# Designing a minibinder for an Actinomycetes sensor histidine kinase

Target sequence: ELDHAAAEAGRLIDDLREVAWRIYPSVLDEQGLAAALRGLSAHTVVPLQLDIDLDHEPPPEVAAATYFVVAESVTNAAKHSGAEQVSITVRTTPGTITATVHDNGRGGADPGGAGLTGLRWRVAALDGTLDVHSPTGGPTVLTAELPCAS

Starting binder: SEERARREAEEQMRALRRIFERASKYYNPNNPEEKRLYDEITAMFAQPGLSAEQRMELVFKLMAYVTTVFANQ

This is the structural model for those sequences.
């Protein structure tokens, strides 16, 4: 049935996210957050401008969530926005890490869409926030803030 | 520790393969986008020793595949 197919799709996406959470520590252990973020350029055709300013390596859970938010946002921009460029800022401030992803595409992202809902849940699990501003005609700006004790 | 990391990677790859198999029950090989994703994912599974970064890339490709296959239902 359509309801059963929709439910299975949701379960498969959730299962993929669970596997991703188990992989992220290895990515970050191998490279650290800054290097892992810079590596995203190898996986997208859209040029990335990266401005990364970390005073220290964040805790593993925070680093993983930050990486995931940025990676998913870049993927969405490359696939859906028509953007010619994606600008990414990740920086620490006292008690917080903030990631901002700005694409110069056509906007109109669905704030209730499955991809953004999953990002919100991941960020909220770490007591963070995720804001998305995506008016029709663009741009799309996504901002995640995560508590980052040091 | 190298041995534990290898076992964890193998477990992750098996979990991803099971997800691919479940999604592929809905796969339509006559749909060009579904076929492209299917072929790309199959090629990645054929490679030995994917790094953690490559395993994450596979996760993202699988997410695109599931989304595409089920949107066509």
């Amino acid at each position: 049935e359509l309801d059963h197919a929709a439910a299975e799709a949701g379960r498969l996406i959730d299962d993929l996210r669970e596997v991703a959470w188990r992989i992220y520590p290895s990515v970050l252990d191998e490279q650290g957050l800054a290097a892992a973020l810079r590596g995203l350029s190898a996986h997208t055709v859209v040029p990335l401008q990266l401005d990364i300013d970390l005073d220290h390596e964040p805790p593993p859970e925070v680093a993983a969530a930050t990486y995931f938010v940025v990676a998913e946002s870049v993927t969405n921009a490359a696939k859906h926005s028509g953007a010619e460029q994606v600008s990414i800022t990740v920086r620490t401030t006292p008690g917080t890490i903030t990631a901002t992803v700005h694409d110069n595409g056509r906007g109109g992202a669905d704030p209730g869409g499955a991809g953004l809902t999953g990002l919100r849940w991941r960020v909220a699990a770490l007591d963070g926030t995720l804001d998305v501003h995506s008016p029709t005609g663009g741009p799309t700006v996504l901002t995640a803030e995560l508590p980052c004790a040091s | 520790s190298e041995e534990r990391a290898r076992r964890e990677a193998e477990e992750q790859m098996r979990a991803l393969r099971r997800i691919f198999e479940r999604a592929s029950k809905y796969y339509n090989p006559n749909n060009p986008e579904e076929k492209r994703l299917y072929d790309e994912i199959t090629a990645m599974f054929a490679q030995p020793g994917l790094s953690a970064e490559q395993r994450m890339e596979l996760v993202f490709k699988l997410m695109a595949y599931v989304t595409t296959v089920f949107a066509n239902q």

All structures and binding outcomes here come from computer prediction, not measurement.

## R55P

Problem: Binder R55, in helix 3, rests against target I23. What does proline do here?

Solution: The replacement is predicted to diminish binding. P55 still meets I23, but binder A52 loses target S26 and V27, perhaps because proline distorts the helix. The starting binder remains the best design so far.

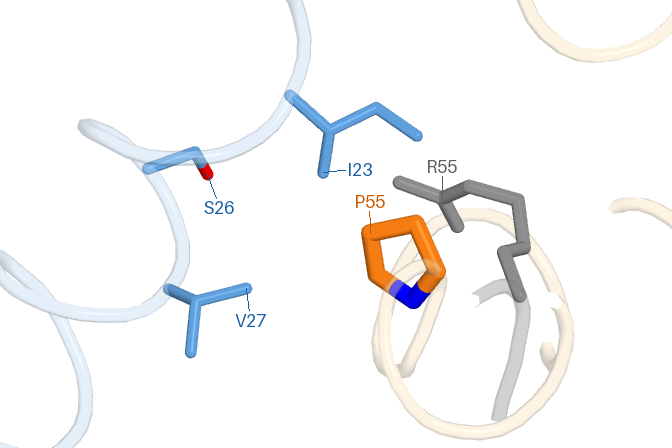
R55P beside target I23, S26 and V27, with the old side chain gray, the new one orange and target residues blue. Dashes in these pictures mark polar contacts in a single prediction; only those that persist from model to model count as bonds in the text.

## R55S, M63T and F70S

Problem: Binder R55 touches target I23, M63 touches I13, L16 and R17, and F70 covers A5, E8, A9 and L12. What happens when all three shrink?

Solution: Predicted binding hardly moves, and the variant is not kept. S55 retains I23, while T63 and S70 only graze the target. New contacts from binder Y26 and Q73 to target A5 may compensate.

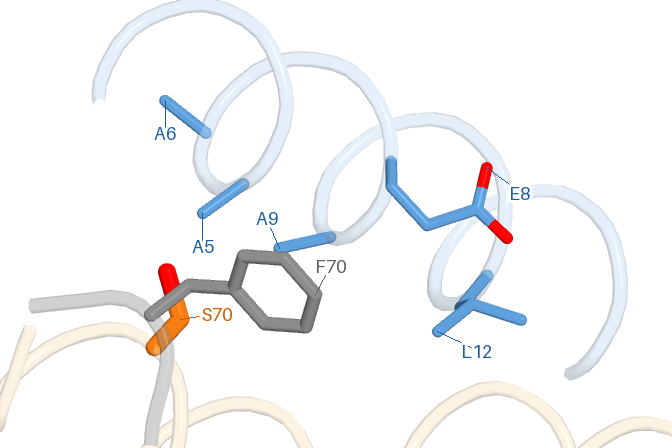
F70S with target A5, A6, E8, A9 and L12.

## M56V

Problem: Binder M56 lies against target A20, I23 and Y24. How does the shorter valine fare?

Solution: Valine is predicted to boost binding, giving a new best design so far. V56 keeps I23 and Y24, while binder V59 takes over A20. A compact side chain probably lets helix 3 settle more snugly.

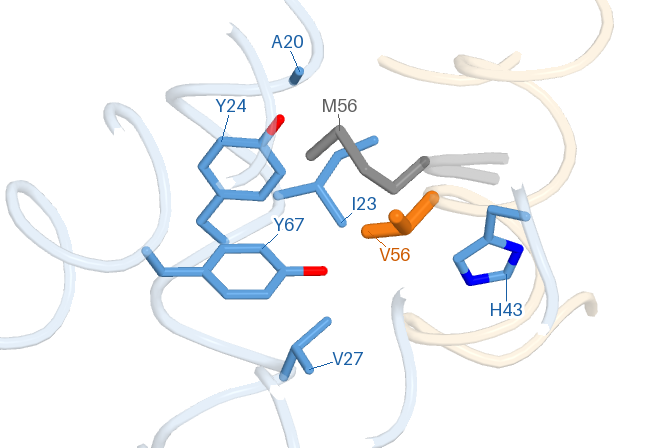
M56V with target A20, I23 and Y24.

## A15S

Problem: Binder A15, in helix 1, brushes target V19 and R22. Does adding a hydroxyl matter?

Solution: Binding is predicted to stay about level, so alanine remains. S15 makes the same faint contacts, suggesting that this position contributes little.

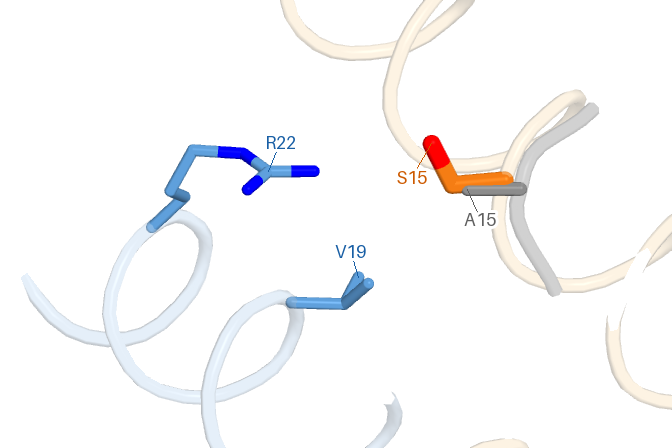
A15S with target V19 and R22.

## M63I

Problem: Binder M63 contacts target I13, L16 and R17. What does a branched hydrophobic residue change?

Solution: The prediction is essentially unchanged, and methionine stays. I63 keeps I13 and L16 but not R17, while binder F60 gains target T44. The two hydrophobic shapes seem to serve similarly.

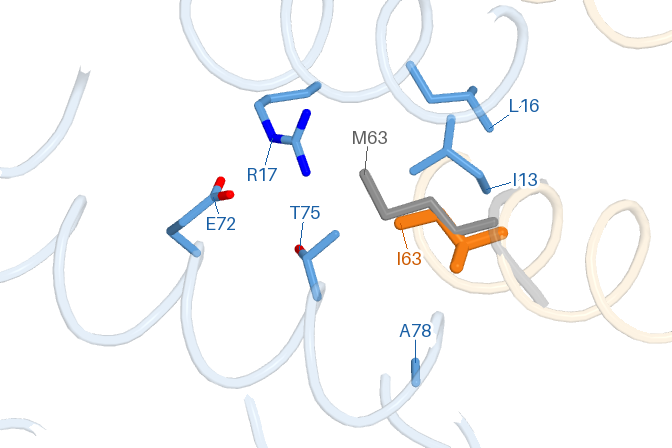
M63I with target I13, L16 and R17.

## F60A

Problem: The ring of binder F60 sits against target L40 and H43. What follows from trimming it to alanine?

Solution: This is predicted to diminish binding, so F60 stays. A60 scarcely reaches H43. Binder E53 also loses its hydrogen bond to target Q31, and binder V56 and V59 lose target Y24 and A20. The ring likely steadies this whole stretch.

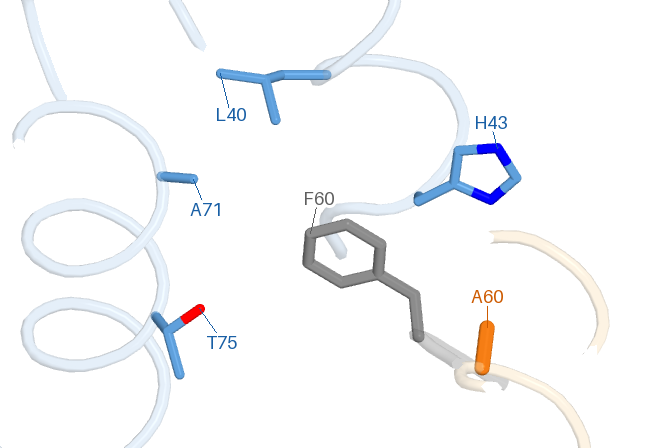
F60A with target L40, H43, A71 and T75.

## V56I

Problem: Binder V56 touches target I23 and Y24. What is the effect of one more carbon?

Solution: Isoleucine is predicted to diminish binding and is dropped. It adds a contact with target A20, yet its extra bulk may spoil the fit, consistent with valine's advantage over methionine.

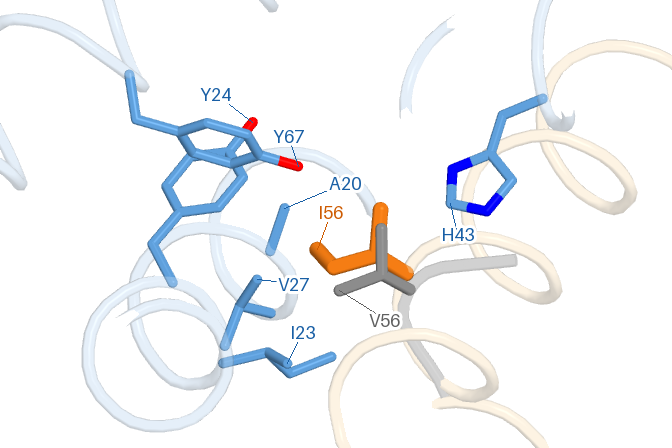
V56I with target A20, I23 and Y24.

## E40Q, V66E and T67Q

Problem: Binder E40, in helix 2, has no lasting target contact. V66 meets target A9, L12 and I13, and T67 skims I13 and K79. How do these replacements fare together?

Solution: The trio is predicted to boost binding, and all three enter the best design so far. Q40 stays off the interface, E66 keeps A9 and L12, and Q67 lies against K79. Binder E53 gains a hydrogen bond to target H43, though V56 loses target I23 and M63 loses target R17. The new contacts may help, but no single replacement can be credited.

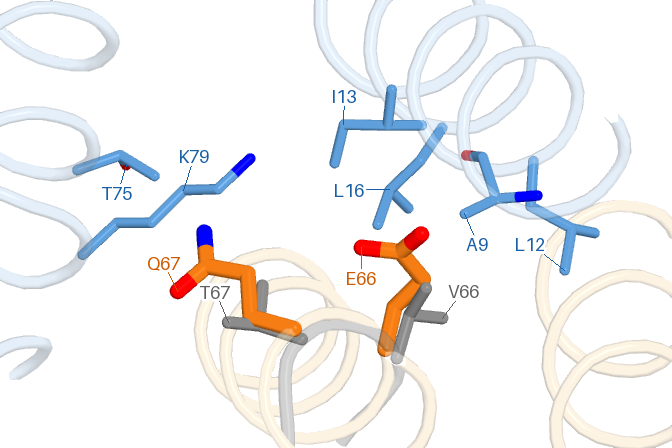
V66E and T67Q with target A9, L12, I13 and K79.

## V59W

Problem: Binder V59 nestles against target L16 and A20. What does tryptophan do in its place?

Solution: The model predicts diminished binding, and valine is retained. W59 keeps both contacts and hydrogen-bonds to the L16 backbone, but binder E53 loses its bond to target H43. The large ring may shift the helix.

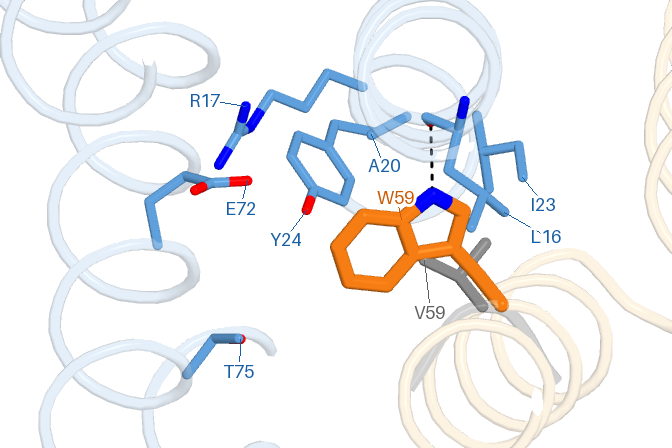
V59W with target L16, A20 and neighbors.

## I19V, R55E and F60Y

Problem: Binder I19 contacts target D15 and L16, R55 contacts I23, and F60 contacts L40 and H43. What comes of changing all three?

Solution: The combination is predicted to diminish binding sharply and is discarded. V19 trades D15 for target L12, E55 nearly leaves I23, and Y60 keeps the old ring's partners. Binder V59 loses target A20. Looser packing may contribute, but the cause cannot be assigned to one replacement.

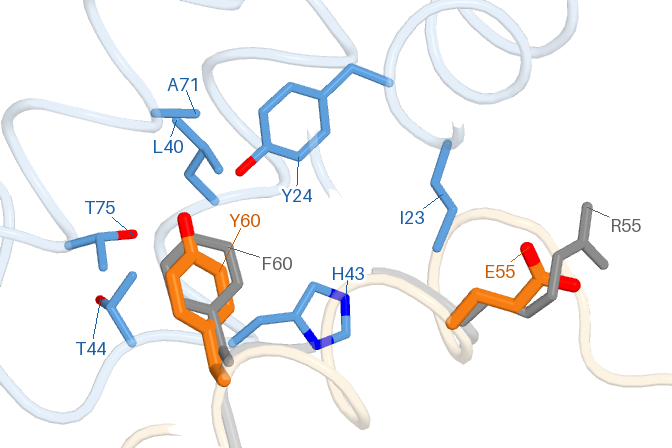
F60Y and R55E with target I23, L40 and H43.

## E57D, V59L and F60S

Problem: Binder E57 touches target H43, V59 touches L16 and A20, and F60 touches L40 and H43. How does this cluster respond?

Solution: Predicted binding is greatly diminished, so none is kept. D57 holds H43 and L59 adds target Y24, but S60 only brushes target T75. Losing the ring is a plausible cause, given F60A, though the other replacements may share the cost.

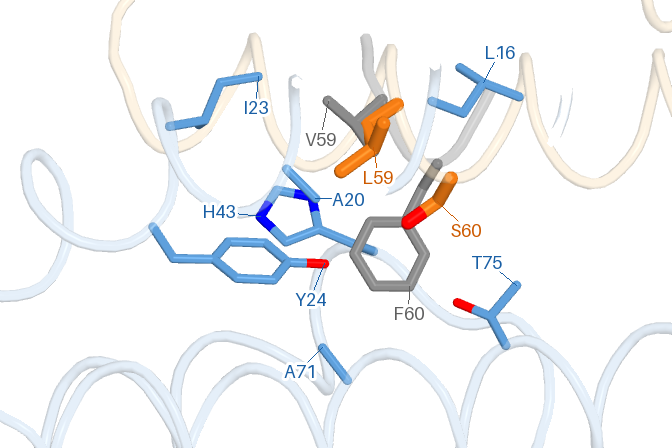
V59L and F60S with target L16, A20, Y24, H43 and T75.

## I19V, V56I and L62F

Problem: Binder I19 meets target D15 and L16, V56 now meets Y24 and H43, and L62 meets L16. What does reshaping these hydrophobic residues do?

Solution: The variant is predicted to diminish binding substantially and is set aside. V19 loses L16, I56 adds target I23 and V27, and F62 stays on L16. Binder Y26 and F70 lose target A5, and E66 loses target A9. V56I is unfavorable alone, but may be only part of the explanation.

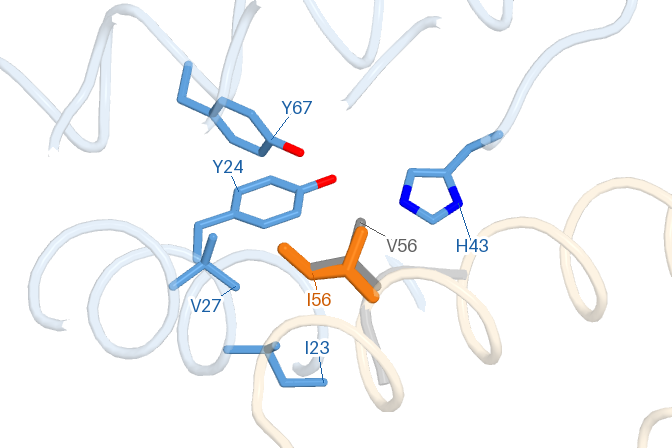
V56I with target I23, Y24, V27 and H43.

## L16F

Problem: Binder L16 leans on target V19. How does an aromatic ring fare here?

Solution: Phenylalanine is predicted to diminish binding, so leucine stays. F16 spreads over target L16, V19 and I23, but binder Q12 loses its hydrogen bond to the backbone of target R22. The ring may nudge helix 1 out of position.

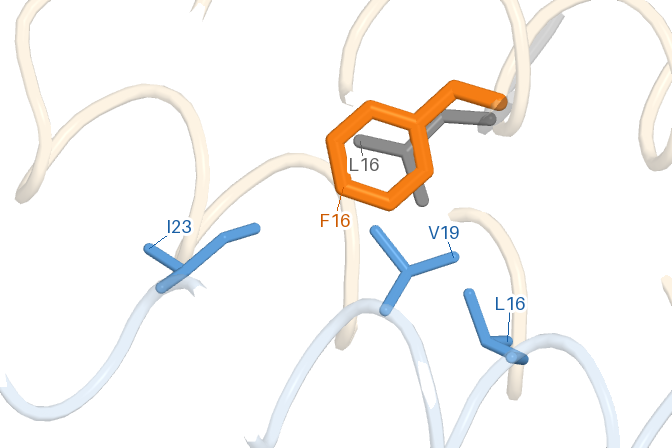
Binder L16F with target L16, V19 and I23.

## V56M, M63I and E66V

Problem: Binder V56 contacts target Y24 and H43, M63 contacts I13, L16 and T75, and E66 contacts A9 and L12. What happens when 56 and 66 revert and 63 becomes isoleucine?

Solution: Together they are predicted to diminish binding severely, and none is adopted. M56 lies on target A20, I23 and Y24, I63 keeps only L16, and V66 adds I13. Binder V59 loses target A20, and F60 loses target L40. Since M63I alone is neutral in an earlier background, the reversions are the likelier causes.

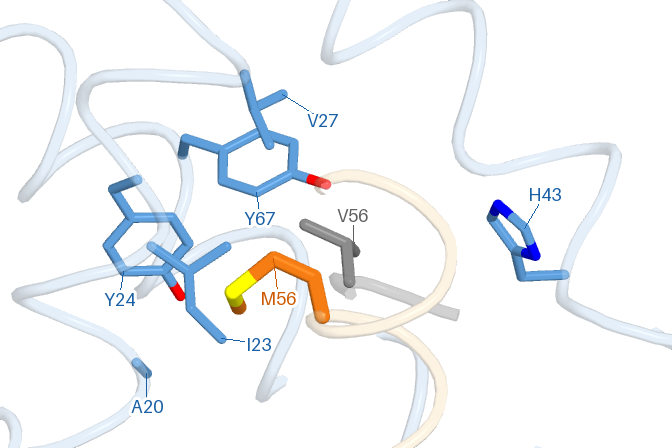
V56M with target A20, I23, Y24 and H43.

## E53Y

Problem: Binder E53 hydrogen-bonds to target Q31 and H43. What does tyrosine make of this site?

Solution: It is predicted to diminish binding markedly, and glutamate remains. Y53 forms neither bond and merely skims target V27, E30, Q31, G39 and H43. These polar partners apparently suit a carboxylate much better than a bulky ring.

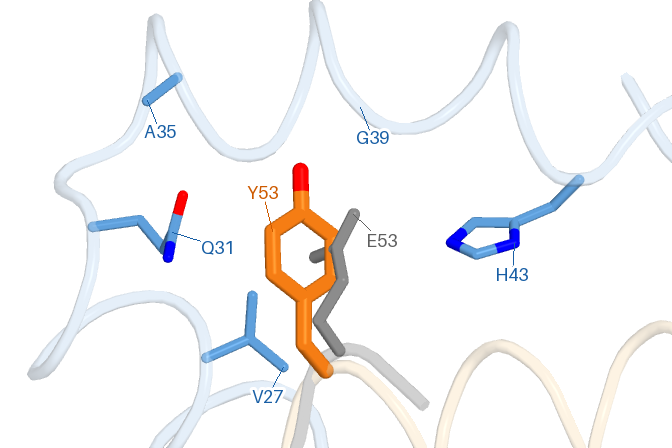
E53Y with target V27, Q31, G39 and H43.

## M63K

Problem: Binder M63 rests on target I13, L16 and T75. What does a positive charge do here?

Solution: Lysine is predicted to boost binding and joins the best design so far. K63 gives up I13 but still lies along L16 and T75, forming a salt bridge with target E72 and a hydrogen bond to T75. Its amine likely supplies pairing that methionine and isoleucine cannot.

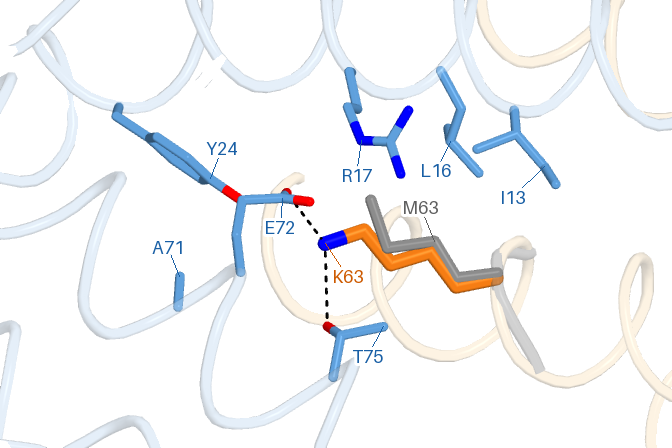
M63K with target I13, L16, E72 and T75.

## V56L

Problem: Binder V56 sits against target Y24 and H43. How does leucine compare?

Solution: Leucine is predicted to diminish binding, so valine stays. L56 touches target Y24, V27 and Y67, while binder E53 loses its bond to target H43 and F60 loses target A71. Extra bulk again seems to disturb the fit.

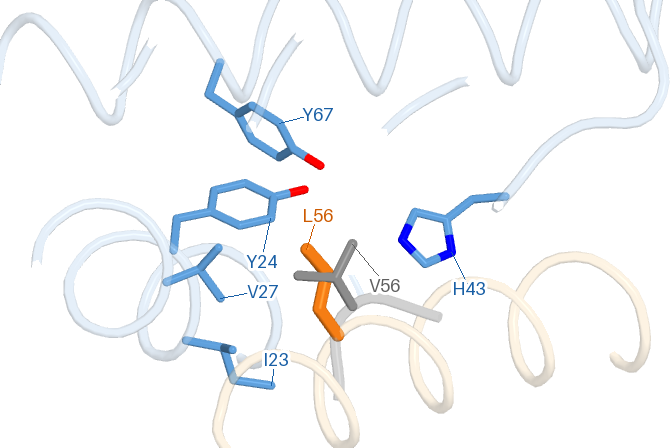
V56L with target Y24, V27, H43 and Y67.

## Q12F, E53Y and F70V

Problem: Binder Q12 touches target I23 and hydrogen-bonds to the R22 backbone, E53 bonds to Q31 and H43, and F70 covers A5, E8, A9 and L12. What follows from replacing all three?

Solution: The variant is predicted to diminish binding drastically and is not kept. Its placement on the target is too uncertain to read contacts. E53Y is costly alone and probably contributes.

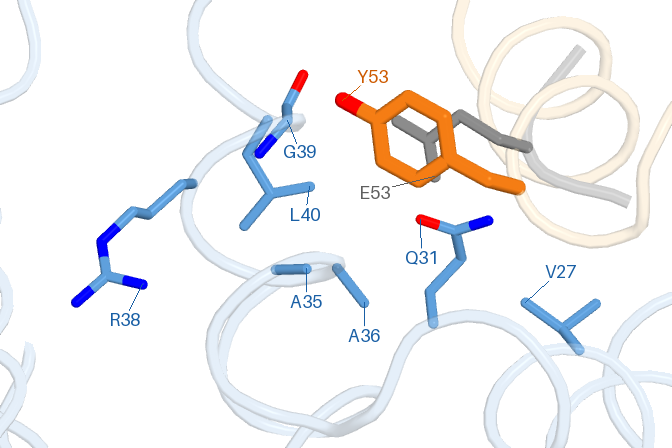
E53Y with target V27, Q31 and G39.

## What this target wants

The best design overall carries E40Q, M56V, M63K, V66E and T67Q. It is predicted to bind far better than the starting binder, with a confidently modelled interface.

Final binder: SEERARREAEEQMRALRRIFERASKYYNPNNPEEKRLYDQITAMFAQPGLSAEQRVELVFKLKAYEQTVFANQ

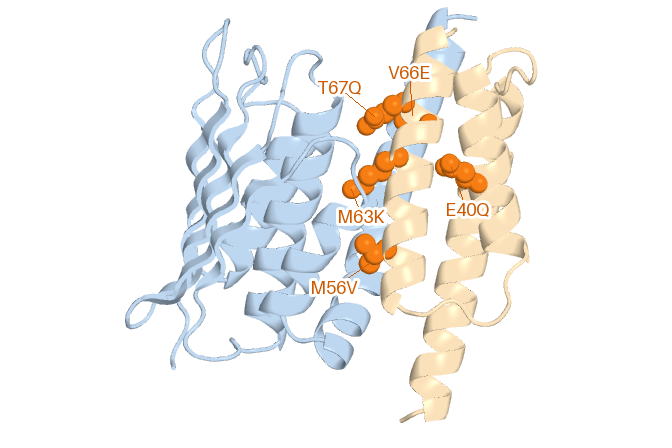
The final complex, with the target pale blue, the binder pale orange and side chains that differ from the start as orange spheres.

Along binder helix 3, the predictions favor glutamate at 53 for target Q31 and H43, compact valines at 56 and 59 for target Y24, L16 and A20, phenylalanine at 60 for target L40, H43 and A71, and lysine at 63 for target E72 and T75. Binder E66 and Q67 are favored only as a group with Q40. Binder F70 covers target A5 to L12, though its ring is not shown to be essential.

In helix 1, the favored design keeps binder L16 and I19 against target V19 and L16, and binder Q12 bonded to the target backbone. Binder R22, never varied, forms salt bridges with target E8 and D15.

The predictions argue against proline at binder position 55, anything larger than valine at 56, a small residue at 60, and aromatic rings at 16, 53 or 59. Added contacts often fail to help, especially when a nearby hydrogen bond is lost.